A minibinder against a PaaI family thioesterase

The target, a PaaI family thioesterase from Bacillaceae: MEPNKRKAILQKVEQYLQEANHEEVDVLDSLVTGIMKKKDGEYETYINAITQMSSLYLENGDYEIVIPIQPVIKNVVNMAHGGITATLIDTAMGSLVSKKLPSDQAVVTSEINIHYIKPGVGDYLRCVATLLNQGKRLCVTEAKVYSDEGKIVASGSGSFVIINKNR

The starting binder, 64 residues long: MKVEGDITEKERVNLMLMLKSGFFEKYAGSKEEADELKSIAKQLIVQYARDHLGDKSATEEDIQ

The site centred on target strand residues Ser54 to Glu59, Glu64 to Pro68, Tyr124 and Arg126, bordered by loops and a helix bearing Asp29, Thr33 and Lys37. The binder's first helix lay across it, with further contacts from its second helix and tail. All structures and effects on binding described here were computed by a prediction model, not measured in a laboratory.

Design 1. Glutamine was put in place of both Glu9 and Lys20 of the binder. Glu9 had formed a salt bridge with target Arg126, while Lys20 had rested against target Tyr43, Met53 and Ser54 and hydrogen-bonded to the Glu42 backbone. The design was inferior by the score and could not be placed reliably on the target. Losing either charged side chain might have been responsible.

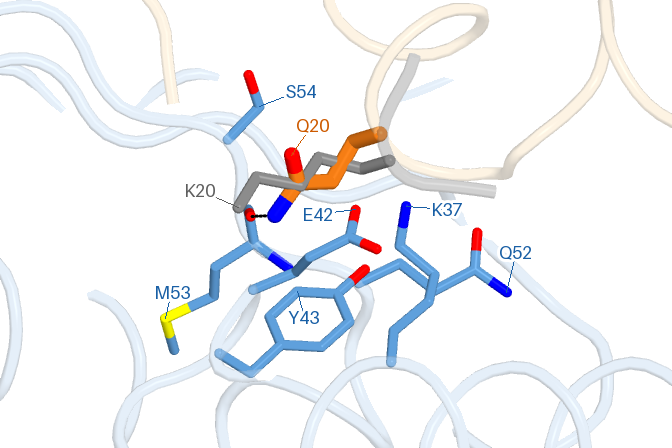
Glutamine in place of binder Lys20 near target Glu42, Tyr43, Met53 and Ser54, with the old side chain gray, the new one orange and target residues blue. Only one of the repeated predictions is pictured each time, with dashes for its possible hydrogen bonds; a bond that most other predictions lack is treated as absent in the text.

Design 2. The binder received valine in place of Glu36, tyrosine in place of Leu53 and asparagine in place of Gln64. Glu36 had no lasting contact, Leu53 grazed target Leu56, Leu58 and Glu59, and Gln64 bonded backbone to backbone with target Ser55. The score was essentially unchanged. Tyr53 settled against target Leu58 and Asn64 added a hydrogen bond to target Ser54, but losses elsewhere, including binder Lys26's salt bridge to target Asp29, may have offset them.

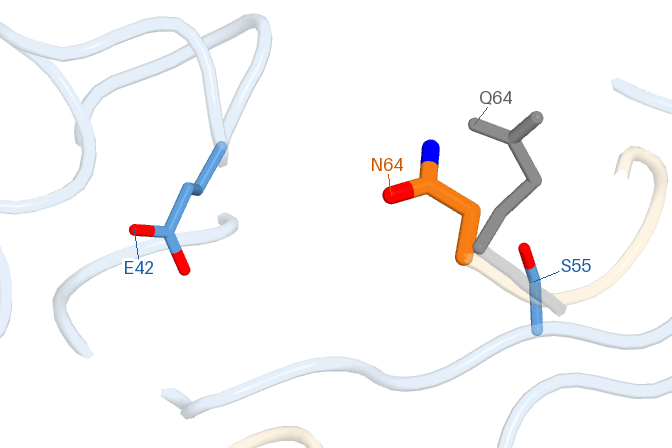
Asparagine in place of binder Gln64, with target Glu42 and Ser55.

Design 3. Glutamine went in place of Met16, which had lain against target Ser54 and Ser55. The modelled interaction got stronger, and this became the running best. Gln16 hydrogen-bonded to target Ser54, suggesting that an amide suited this polar spot better than methionine's largely nonpolar chain.

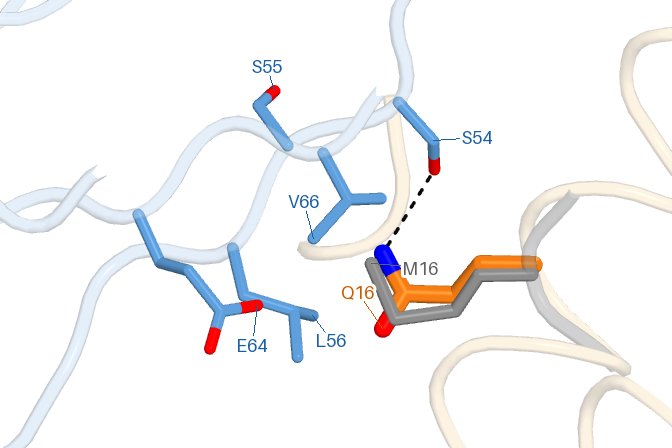
Glutamine in place of binder Met16, with target Ser54, Ser55, Leu56, Glu64 and Val66.

Design 4. Proline was set in place of Arg12, which had touched target Leu56 and formed a salt bridge with target Glu64. This design was far inferior by the score, with no dependable binding position. Proline removed the charge and, lacking a backbone NH, probably also disturbed the first helix.

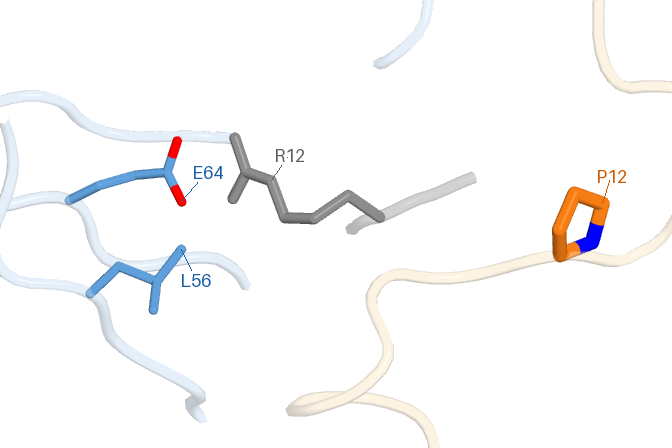
Proline in place of binder Arg12, laid onto the earlier design's pose, with target Leu56 and Glu64.

Design 5. The swap was leucine in place of Asn14, a residue that only brushed target Tyr124. The modelled interaction held level. Leu14 did lean on that tyrosine, but extra nonpolar contact there apparently counted for little, and the swap was not kept.

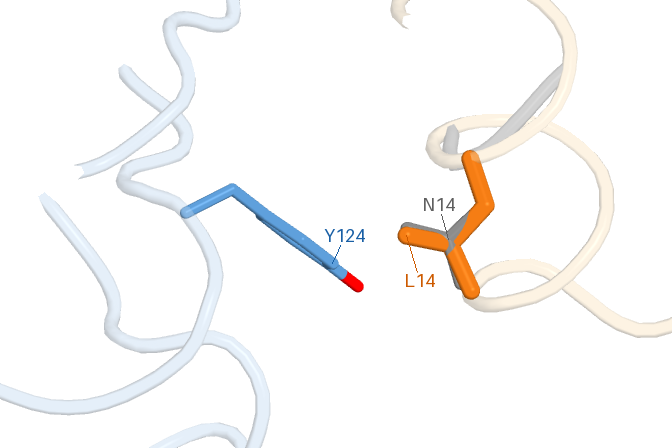
Leucine in place of binder Asn14, with target Tyr124.

Design 6. Aspartate in place of Glu9, the partner of target Arg126, came with methionine in place of Lys20, which had bonded to the target's Glu42 backbone. The modelled interaction got weaker. Asp9 scarcely reached the arginine, Met20 stayed against target Tyr43 and Ser54 without the Glu42 bond, and binder Lys10 slipped off target Tyr124 and Asp148. Shorter reach at position 9 or loss of the amino group at position 20 could each have contributed.

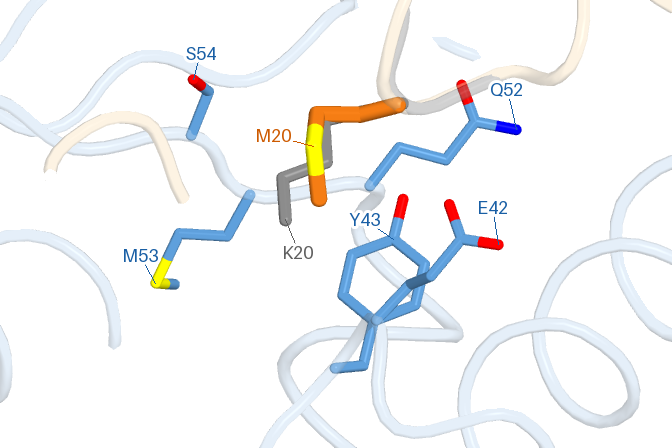
Methionine in place of binder Lys20, with target Glu42, Tyr43, Gln52, Met53 and Ser54.

Design 7. Leucine was put in place of Glu9, beside target Arg126, and glutamate in place of Gly22, which had skimmed target Thr33 and Lys37. By the score the design was no different, and it was set aside. Leu9 still lay against the arginine, hinting that contact there could matter as much as charge. Glu22 hydrogen-bonded to target Thr33 but approached the like-charged Asp29, and binder Glu25 lost its salt bridge to target Lys37, so gains and losses may have cancelled.

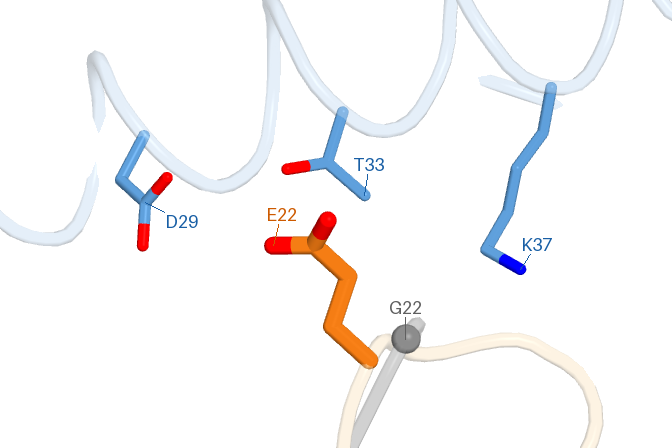
Glutamate in place of binder Gly22, with target Asp29, Thr33 and Lys37.

Design 8. Threonine went in place of Asp62, a tail residue in faint contact with target Ser55, Leu56 and Tyr57. The score hardly moved. Thr62 merely grazed target Ser55, so the negative charge seemed dispensable, and the running best stood.

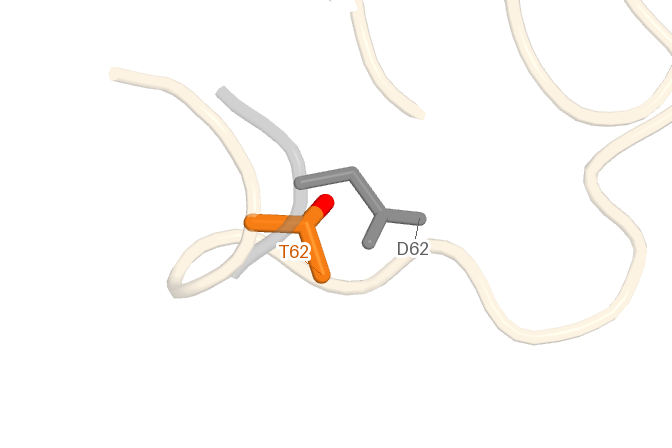
Threonine in place of binder Asp62, with no target residue close enough to be drawn.

Design 9. Tryptophan was introduced in place of both Lys10 and Leu17. The lysine had lain on target Tyr124 and paired with Asp148 and Glu149; the leucine had nestled among target Val66, Ile67, Pro68 and Tyr124. The modelled interaction got much weaker, and no trustworthy arrangement emerged. Lost salt bridges and crowding by the bulky rings were both plausible causes.

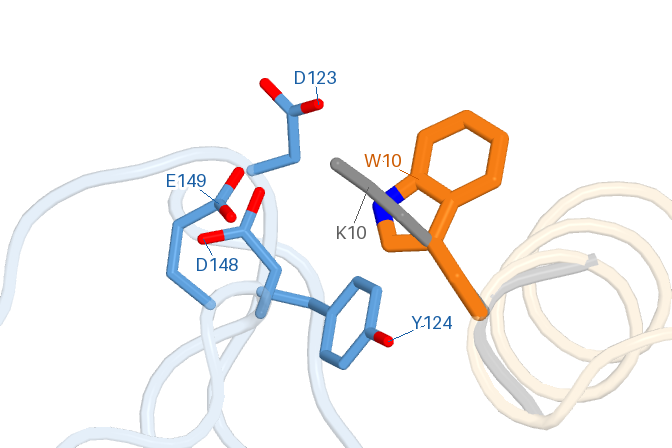
Tryptophan in place of binder Lys10, laid onto the earlier design's pose, with target Asp123, Tyr124, Asp148 and Glu149.

Design 10. Asparagine was tried in place of Asp62, at the fringe of target Ser55 to Tyr57. The result was on a par with the running best, which was retained. Asn62 hydrogen-bonded to the backbone of target Tyr57, perhaps gaining little because water could satisfy the same groups.

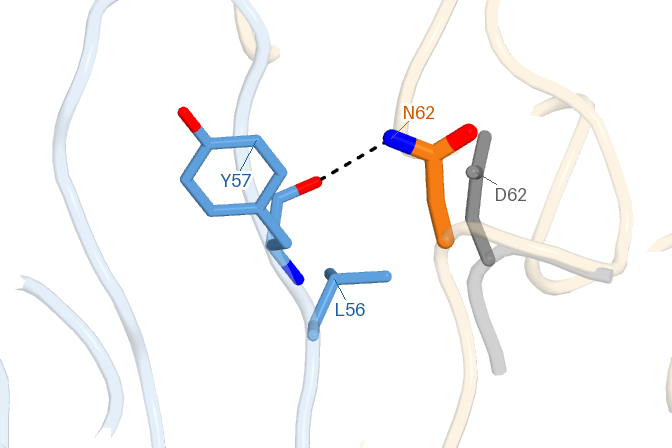
Asparagine in place of binder Asp62, with target Leu56 and Tyr57.

Design 11. Arginine was put in place of Gln16, the hydrogen-bond partner of target Ser54. By the score the design was far inferior. Yet Arg16 bonded to that serine, touched target Leu56 and Val66, and formed a salt bridge with target Glu64. These contacts did not explain the decline, although a large, partly buried charge beside binder Arg12 may have been costly.

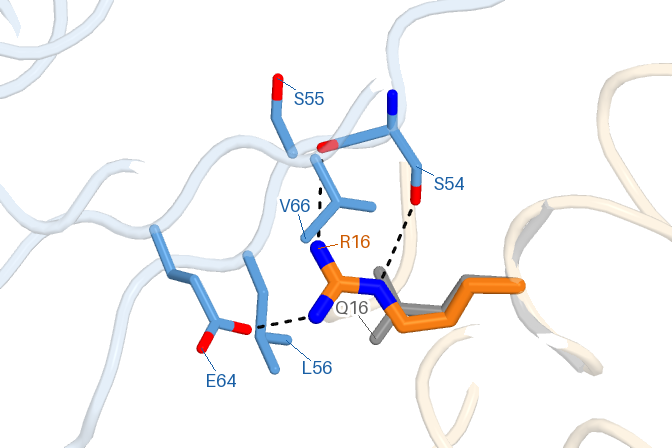
Arginine in place of binder Gln16, with target Ser54, Ser55, Leu56, Glu64 and Val66.

Design 12. This design had methionine in place of Gln16, glutamate in place of Asp51 and isoleucine in place of Gln64. Gln16 had bonded to target Ser54 and Gln64 to the target's Ser55 backbone, while Asp51 had no regular partner. The modelled interaction weakened sharply. Ile64 kept the backbone bond and Glu51 stayed clear, but Met16 lost the hydrogen bond. That reversal of design 3 probably contributed, though the other swaps could have added to the loss.

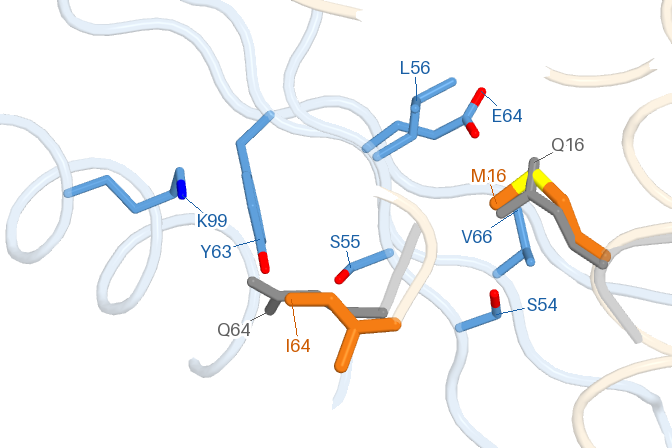
Methionine in place of binder Gln16 and isoleucine in place of binder Gln64, with target residues including Ser54, Ser55, Leu56 and Val66.

Design 13. Isoleucine in place of Gln16, again the partner of target Ser54, was combined with threonine in place of Ile45, which had no persistent target contact. The design proved far inferior by the score, and its placement was uncertain. Isoleucine could not hydrogen-bond through its side chain, and threonine may have loosened the binder's own core; the two effects were not separable.

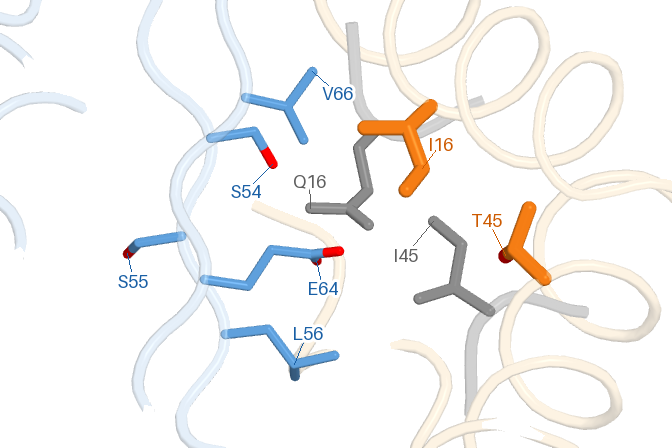
Isoleucine in place of binder Gln16 and threonine in place of binder Ile45, with target Ser54, Ser55, Leu56, Glu64 and Val66.

Design 14. The third helix received valine in place of Ala49, leucine in place of His52 and arginine in place of Leu53. Of these, only Leu53 had steadily touched the target, at Leu58. The design was superior by the score and became the running best. Val49 met target Leu56, Leu52 lay against target Leu58 and Glu59, and Arg53 hydrogen-bonded to the backbone of target Tyr57. Together they probably helped by covering the strand's leucines and engaging its backbone.

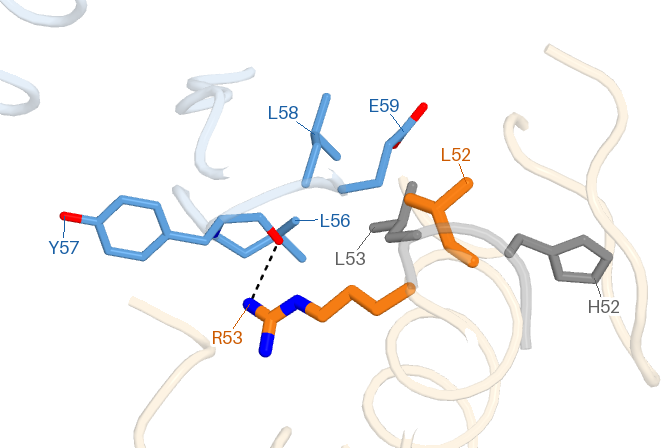
Arginine in place of binder Leu53 and leucine in place of binder His52, with target Leu56, Tyr57, Leu58 and Glu59.

Design 15. Asparagine went in place of Asp62, which had grazed target Ser55 and Leu56, and phenylalanine in place of Gln64, whose backbone had bonded to target Ser55. The modelled interaction got stronger, and both swaps joined the running best. Asn62 only brushed target Tyr57, whereas Phe64 gave up the backbone bond and settled on target Leu56, as did binder Arg12 and Ile45. Fuller burial of that leucine was a likely reason, although Phe64 was never tested alone.

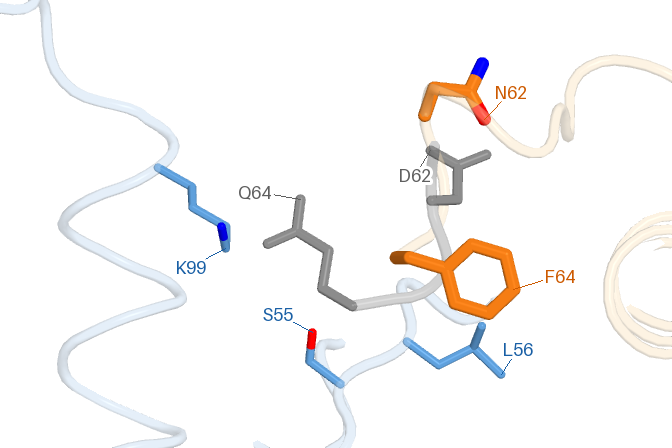
Phenylalanine in place of binder Gln64 and asparagine in place of binder Asp62, with target Ser55, Leu56 and Lys99.

Design 16. The swaps were leucine in place of Lys10, valine in place of Arg12 and serine in place of Gln16. The old residues had formed salt bridges to target Glu149 and Glu64 and a hydrogen bond to target Ser54, respectively. The score ranked the design far inferior, and no convincing complex was predicted. Stripping several long polar side chains from the first helix probably removed too much, but no single swap could be blamed.

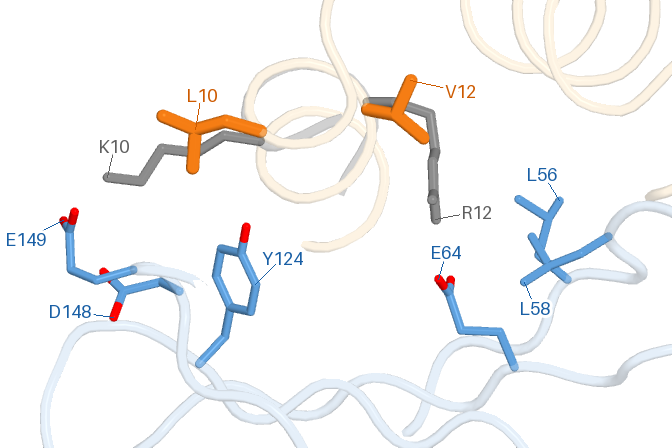
Leucine in place of binder Lys10 and valine in place of binder Arg12, laid onto the earlier design's pose, with target residues including Leu56, Glu64, Tyr124 and Glu149.

Design 17. Aspartate was put in place of Glu9, which had lain against target Arg126 in a salt bridge. The modelled interaction got weaker. Asp9 made no lasting contact, and binder Lys10 again drew away from target Tyr124 and Asp148. Since the charge was preserved, the side chain was probably too short, consistent with the tolerance of leucine in design 7.

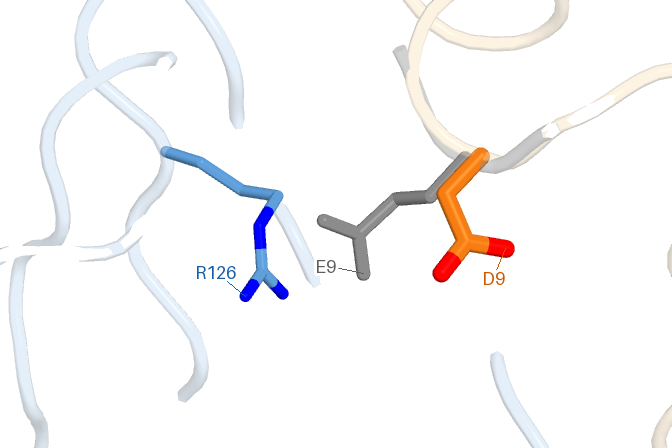
Aspartate in place of binder Glu9, with target Arg126.

The best overall was design 15, far superior to the start by the score and with a confidently predicted interface. It carried Gln16, Val49, Leu52, Arg53, Asn62 and Phe64.

Its sequence: MKVEGDITEKERVNLQLMLKSGFFEKYAGSKEEADELKSIAKQLIVQYVRDLRGDKSATEENIF

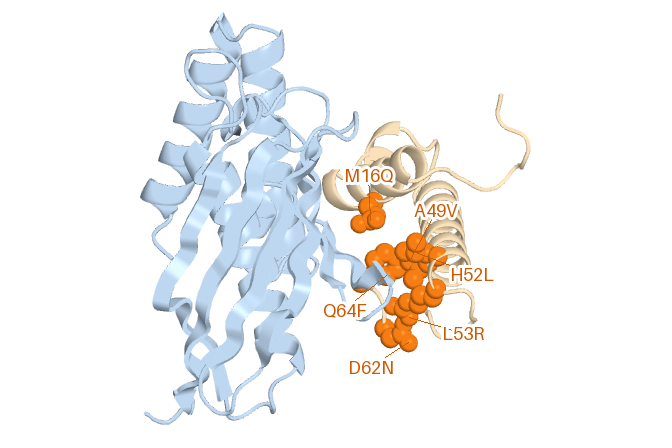
The whole final complex, with the target pale blue, the binder pale orange and the side chains that differ from the start as orange spheres.

For this target, the predictions favored a first helix with nonpolar Val13 and Leu17 over target Val66 and Tyr124, flanked by long charged side chains: Glu9 reaching target Arg126, Lys10 by target Asp148 and Glu149, Arg12 by target Glu64, and Lys20 at the target's Glu42 backbone. Several of these were changed only in combination, and Val13 never, so their individual worth remained uncertain. At binder position 16, a neutral amide able to reach target Ser54 fared best.

The predictions also favored nonpolar cover for target Leu56 and Leu58, supplied by binder Ile45, Val49, Leu52 and Phe64, with Arg53 bonding to the strand's backbone. Swaps at binder positions 14 and 62 made little difference alone. They argued against aspartate at position 9, proline at 12, arginine at 16 and tryptophans at 10 and 17 together, and against assuming that added contacts mean stronger modelled binding.